Shaping an antibody against a DUF7668 domain

The target is a DUF7668 domain-containing protein from Rhodospirillales, possibly just one domain of it. Its site spans strands, neighbouring loops and some helix. The binder is an antibody Fv.

Target: MAKATRFSLSDGERQAIADLVGVLARGAFEDLVRDGRAGRLSAAELKRVIAQYGRRLTELPGSAFDLADCYRLEDKPEKLAIDLPLWTVEDGRSDLTLSLTLQRMGSEIALRIDDLHVL

Starting design: VH: EVQLVESGGGLVQPDGSLRLSCAVSGYTFSPKYYHNWIRQAPGKGLEWVASVSIGAPPRYNPSVKGRITISRDDSKNTFYLQMNSLRAEDTAVYYCARGDLPFSTRGFTVWGQGTLVTVSS VL: DIQLTQSPSSLSASVGDRVTITCRASQSVKDVYFDRLNWYQQKPGKAPKLLIYAADFLQSGVPSRFSGSGSGTDFTLTISSLQPEDFATYYCQQHRNGIYTFGQGTKVEIK

Co-folded model of the target and the binder:
Amino acid sequence: MAKATRFSLSDGERQAIADLVGVLARGAFEDLVRDGRAGRLSAAELKRVIAQYGRRLTELPGSAFDLADCYRLEDKPEKLAIDLPLWTVEDGRSDLTLSLTLQRMGSEIALRIDDLHVL
Amino acid sequence: EVQLVESGGGLVQPDGSLRLSCAVSGYTFSPKYYHNWIRQAPGKGLEWVASVSIGAPPRYNPSVKGRITISRDDSKNTFYLQMNSLRAEDTAVYYCARGDLPFSTRGFTVWGQGTLVTVSS
Amino acid sequence: DIQLTQSPSSLSASVGDRVTITCRASQSVKDVYFDRLNWYQQKPGKAPKLLIYAADFLQSGVPSRFSGSGSGTDFTLTISSLQPEDFATYYCQQHRNGIYTFGQGTKVEIK
């Protein structure tokens, strides 16, 4: 029996994710830590993973969300799980994957990084 | 109908080279797929060899240690496995297989029939 | 590398039996909310066929008598009522860290 169901991101949710990725691409990791979107990851951890990957991140193209894997968790219905490949200058789509939790809070959303790794 | 067909297997001497091909039909390469070689020695289990996709760098099983190169030719709808410095342990049936993105389903969902490579002294 | 060990290496069972096969990972294959573990069936002379993904999701077209369970390092494939066409070797496979590995296989024979 499936423990999660698929969902679609709203335009606002896609924009919030694109904004977060823009901060990553600019290397402004302390901003993500300061506003809580880095989750349990430190600025040093984010910097290390991206540097070890060895490519320059870019902003997401509009088509990036066609490759997003989006699930609503059965036991955490307000938390939405997202896996999304990042884009790089050198290769376009990469296998460096951003894992996110998105939480819908009335008209607001909360977004945080759960992990960043090759998947 | 989506189809993957391997070719290029056969008998080869130790330290020789061989290029396998996987012809793809029923679709074209796109960022939503990754393409793979998986091998199986006679009477043994499955071993992933390499992956290629649009955008990402190729990935390799560490066990093939720079002797193997995976590549893709979009104009021919074909991807390849170049194998050099072949050894007896490279004797196997080689399957090509497609995996789909997004990442929750990173299983190999479409497979070819396999091509036998025999490395004999 | 994450090594996968299957148990048993082979088994014999009768049509209608419940069959269980286990897969143990040398380290966790759980990624945030999902276990990155798949199960395949391979019949003699044929390519493998995906049965289960993400530990417990049934692949499209696979009969409902197949199910997966487990989390972290310990996983089980269950066939609730073994059929004659289920003679095969079964493999678990992980994709947690971009390097894919398979278990050694479990051969299922009908008595």

All structures are computed, and each effect on binding is a judgement from modelling, not a measurement. Numbering runs sequentially along each chain. Antibody residues are marked heavy-chain or light-chain; all others are the target's. Each trial alters the current lead, initially the starting design.

1. Problem: What happens with valine in place of light-chain Arg36 (CDR-L1) and leucine in place of light-chain His95 (CDR-L3)? Solution: Binding is predicted to weaken greatly. The arginine pairs with Asp83 and lies against Leu119, which the histidine only grazes. The variant cannot be placed reliably. Losing the salt bridge is a plausible cause, though the swaps are not separated.

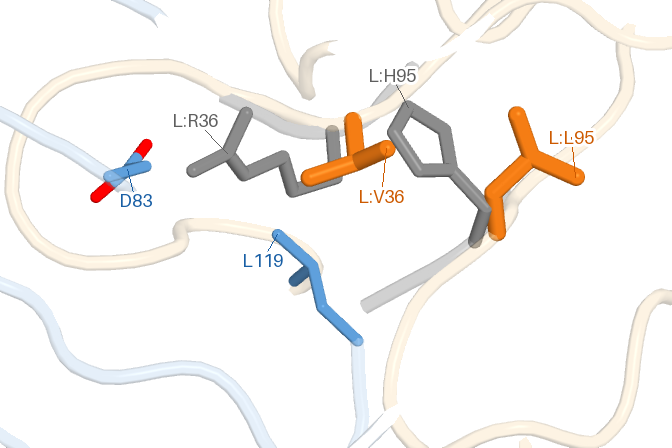
Valine at light-chain 36 and leucine at light-chain 95 near Asp83 and Leu119, with old side chains gray, new ones orange and target residues blue. Throughout, dashed lines are the polar contacts of just the one model drawn; the discussion ignores those that don't recur across predictions.

2. Problem: How does leucine fare in place of light-chain Tyr33 (CDR-L1)? Solution: It comes out far behind in the prediction. Tyrosine rests on Leu73 and Ala81 and hydrogen-bonds to Thr101; with leucine, no dependable arrangement emerges. This strand surface probably needs the ring's reach and its hydroxyl.

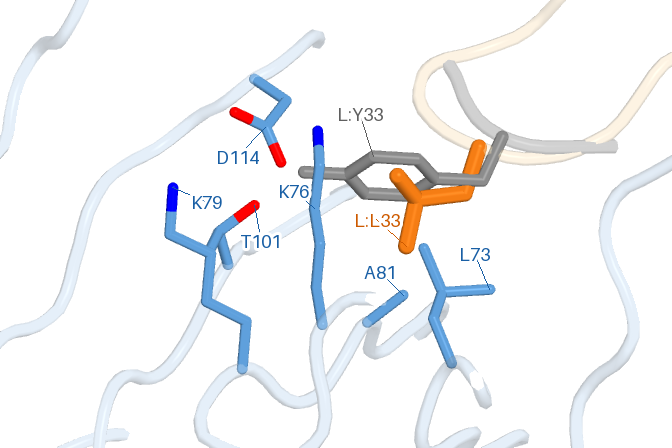
Leucine at light-chain 33, with Leu73, Ala81 and Thr101.

3. Problem: What about valine in place of heavy-chain Ala56 (CDR-H2) and threonine in place of light-chain Asp31 (CDR-L1)? Solution: The modelled interaction gets stronger, and both swaps enter the current lead. Valine keeps alanine's contacts with Ser94 and Asp95. Threonine trades a hydrogen bond to His117 for packing, and removes a negative charge beside Asp83 and Asp115. Easing that repulsion may help, but neither swap is tried alone.

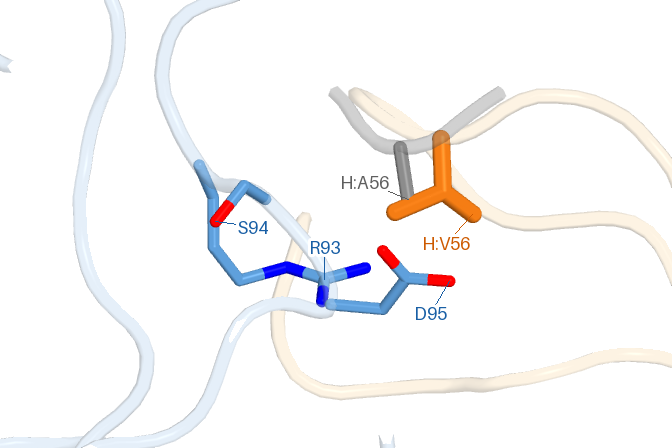
Valine at heavy-chain 56, with Arg93, Ser94 and Asp95.

4. Problem: What comes of glutamate in place of heavy-chain Pro31, arginine in place of heavy-chain Tyr34 (both CDR-H1) and alanine in place of heavy-chain Pro102 (CDR-H3)? Solution: The trio is predicted to be helpful and is carried forward. Glutamate keeps proline's contacts with Arg93 and adds Trp87. Arginine gives up tyrosine's hold on Arg93, bringing like charges close, but hydrogen-bonds to the Leu119 backbone. Alanine stays on Leu67, leaves Ala68 and Asp69, and gains a backbone hydrogen bond to Arg6. Removing the prolines may let the loops settle, though credit cannot be divided.

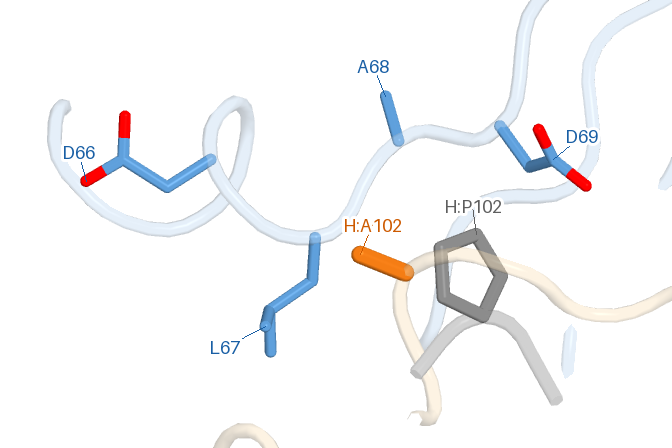
Alanine at heavy-chain 102, with Leu67, Ala68 and Asp69.

5. Problem: What follows from alanine in place of heavy-chain Gly55, leucine in place of heavy-chain Val56 (both CDR-H2) and tyrosine in place of heavy-chain Ser104 (CDR-H3)? Solution: Predicted binding weakens sharply, and the current lead stands. Glycine skirts the Arg93 loop, valine sits on Ser94 and Asp95, and serine hydrogen-bonds to Asp69 and Asp83. The variant finds no trustworthy placement. Every swap adds bulk, so crowding is possible.

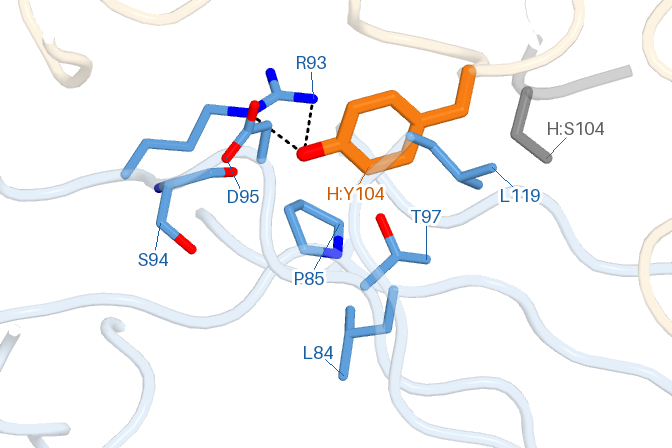
Tyrosine at heavy-chain 104, with target residues including Pro85, Thr97 and Leu119.

6. Problem: How does glutamine do in place of heavy-chain Phe103 (CDR-H3)? Solution: It comes out ahead in the prediction and joins the current lead. Phenylalanine leans on Arg6, whereas glutamine only brushes Arg6 and Asp69; elsewhere, heavy-chain Arg59 gains contact with Val118. A polar side chain may suit these charged neighbours, but the contacts offer little explanation.

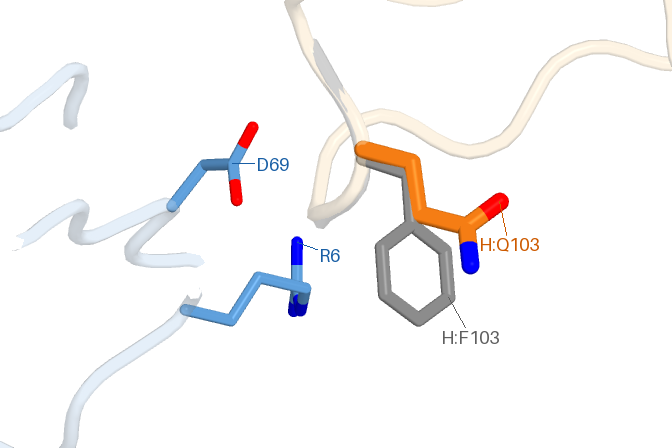
Glutamine at heavy-chain 103, with Arg6 and Asp69.

7. Problem: What happens in CDR-H3 with arginine in place of heavy-chain Leu101 and isoleucine in place of heavy-chain Gly107? Solution: The pair is predicted to strengthen binding and is kept. Leucine touches Arg93; arginine instead lies on Leu67, hydrogen-bonds to the Ser94 backbone and forms a salt bridge with Asp95. Arg93 exchanges earlier hydrogen bonds for a salt bridge with heavy-chain Glu31 and a backbone bond with heavy-chain Gly55. Neither glycine nor isoleucine steadily touches the target, so charge pairing is the likelier explanation, although isoleucine could shape the loop.

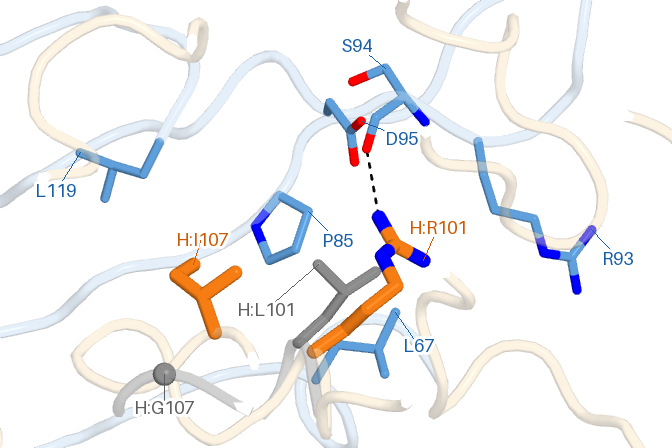
Arginine at heavy-chain 101 and isoleucine at heavy-chain 107, with Leu67, Arg93, Ser94 and Asp95.

8. Problem: What about asparagine in place of heavy-chain Ala102, glycine in place of heavy-chain Ser104 and tyrosine in place of light-chain His95? Solution: The modelled interaction gets much weaker. Alanine's contacts with Arg6 and Leu67 vanish, as do serine's bonds to Asp69 and Asp83; both replacements merely skim the target. Tyrosine sits more fully on Leu119, but the antibody shifts, perhaps because CDR-H3 loses its anchors.

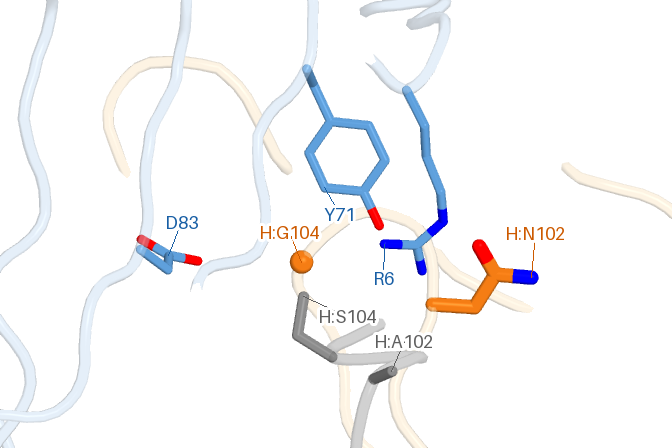
Asparagine at heavy-chain 102 and glycine at heavy-chain 104 near Arg6, Tyr71 and Asp83, with the old binder overlaid on the new pose.

9. Problem: How does lysine fare in place of light-chain Arg36? Solution: It is predicted to be very harmful. The salt bridge with Asp83 survives, but packing on Leu119 goes, and heavy-chain bonds to Arg93 lapse. Together with trial 1, this suggests that arginine's broad, flat tip matters as well as its charge.

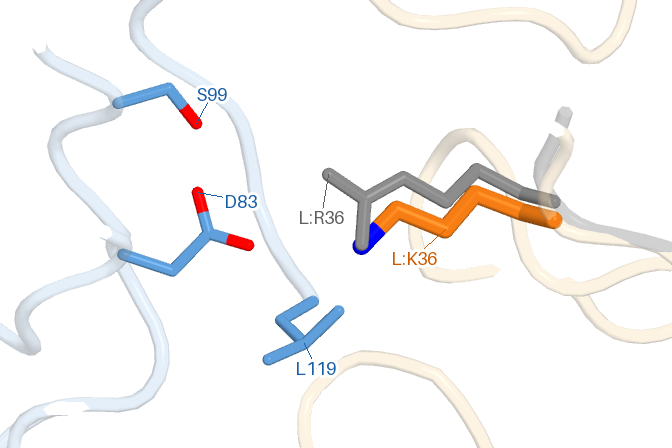
Lysine at light-chain 36, with Asp83, Ser99 and Leu119.

10. Problem: What comes of tyrosine in place of heavy-chain Thr105 (CDR-H3) and lysine in place of light-chain Arg96 (CDR-L3)? Solution: This design falls far behind in the prediction. Threonine's hydrogen bond to Tyr71 gives way to glancing contact. Arginine pairs with Asp115 and hydrogen-bonds to His117, while lysine only grazes Val118 and Leu119. Either loss could be responsible.

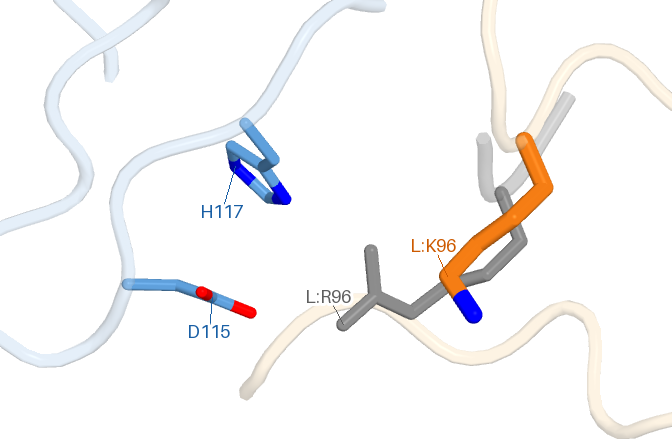
Lysine at light-chain 96, with Asp115 and His117.

11. Problem: What does lysine do in place of heavy-chain Arg34? Solution: It is predicted to weaken binding. In the current lead, arginine forms a salt bridge with Asp95; lysine hydrogen-bonds to the Leu119 backbone instead, and some CDR-H2 contacts with Arg93 disappear. Arginine's longer reach may suit the acid better.

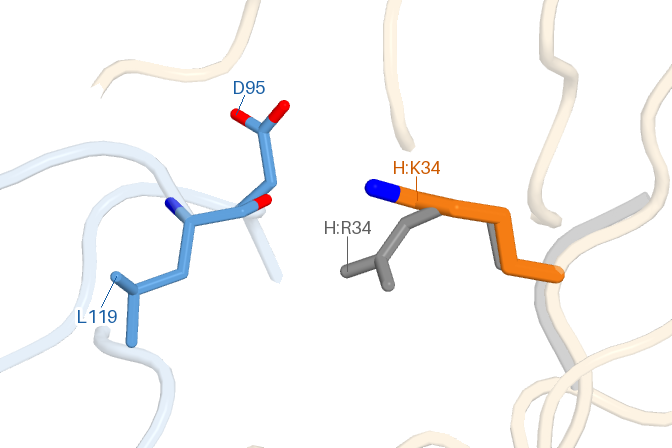
Lysine at heavy-chain 34, with Asp95 and Leu119.

12. Problem: What follows from leucine in place of heavy-chain Arg59 (CDR-H2) and isoleucine in place of heavy-chain Arg106 (CDR-H3)? Solution: The pair comes out behind in the prediction. Leucine retains the Val118 contact but loses the Asp95 salt bridge and the bond to the Leu119 backbone. Isoleucine settles on Leu119, where its predecessor just brushes Tyr71, and the antibody shifts. The added nonpolar contact apparently cannot repay the polar losses.

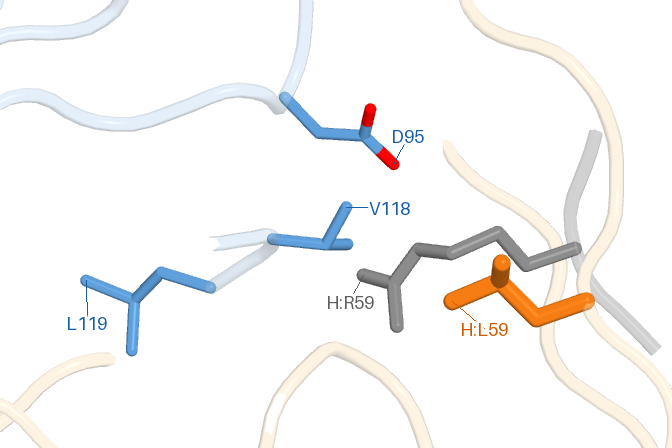
Leucine at heavy-chain 59, with Asp95, Val118 and Leu119.

13. Problem: What about serine in place of heavy-chain Glu31 and glutamine in place of light-chain Tyr33? Solution: Modelled binding gets far weaker. Serine reduces the Arg93 salt bridge to a hydrogen bond. Glutamine keeps Ala81 and bonds to Asp114 and the Leu100 backbone, but abandons Leu73 and Thr101. Trial 2 makes the missing ring a suspect, though both swaps may contribute.

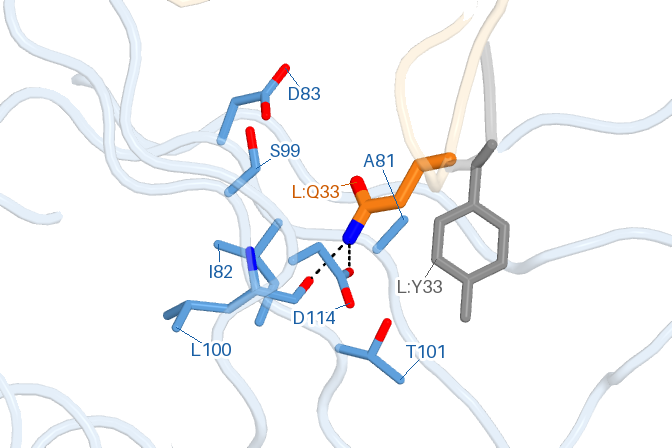
Glutamine at light-chain 33, with Ala81, Leu100, Thr101 and Asp114.

14. Problem: What happens with leucine in place of heavy-chain Val56 and alanine in place of heavy-chain Ser104? Solution: The combination is predicted to weaken binding greatly. Leucine touches Arg93, Ser94 and Asp95 as valine does, yet neighbouring CDR-H2 contacts are lost. Alanine keeps the backbone bond to Asp69 but lacks serine's hydroxyl for Asp69 and Asp83. That hydroxyl probably matters, although serine is never replaced alone.

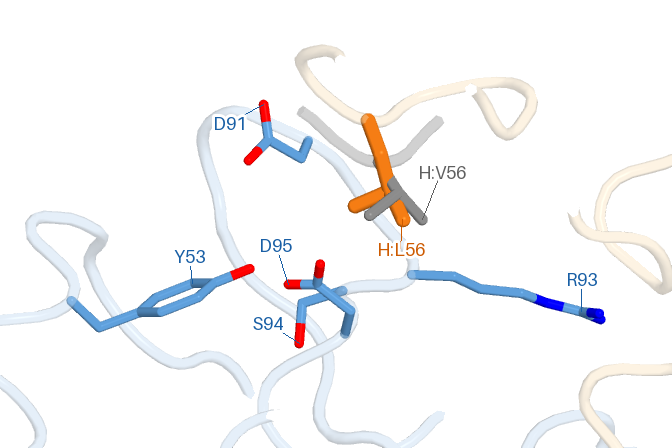
Leucine at heavy-chain 56, with Asp91, Arg93, Ser94 and Asp95.

The best design comes from trial 7 and retains the swaps of trials 3, 4 and 6. It comes out far ahead of the start in the prediction, with a confidently modelled interface.

Final design: VH: EVQLVESGGGLVQPDGSLRLSCAVSGYTFSEKYRHNWIRQAPGKGLEWVASVSIGVPPRYNPSVKGRITISRDDSKNTFYLQMNSLRAEDTAVYYCARGDRAQSTRIFTVWGQGTLVTVSS VL: DIQLTQSPSSLSASVGDRVTITCRASQSVKTVYFDRLNWYQQKPGKAPKLLIYAADFLQSGVPSRFSGSGSGTDFTLTISSLQPEDFATYYCQQHRNGIYTFGQGTKVEIK

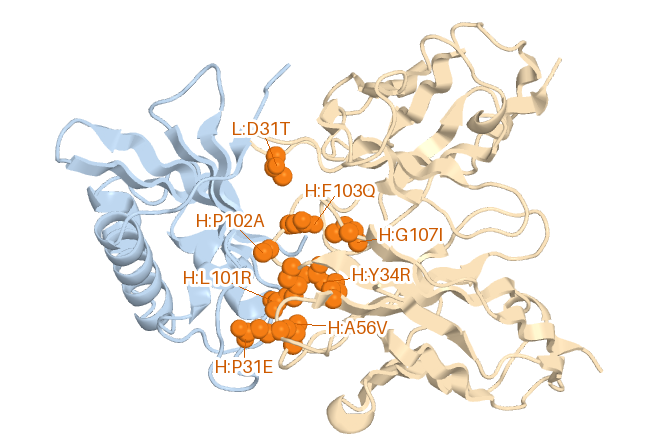
The final complex, with the target pale blue, the binder pale orange and side chains that differ from the start as orange spheres.

The predictions favor meeting this target's acids with arginine: heavy-chain 34, 59 and 101 for Asp95, light-chain 36 for Asp83, and light-chain 96 for Asp115. They favor tyrosine at light-chain 33, across Leu73, Ala81 and Thr101, and glutamine over phenylalanine at heavy-chain 103. With less certainty, since these positions change only in combination, they favor heavy-chain Glu31, Gly55 and Val56 around Arg93, small heavy-chain Ala102 by Leu67, and the hydroxyls of heavy-chain Ser104 and Thr105 toward Asp69, Asp83 and Tyr71. They argue against lysine as a stand-in for these arginines wherever it is tried, and more tentatively against an acid at light-chain 31, extra bulk at heavy-chain 55, 56 or 104, and trading salt bridges for nonpolar packing.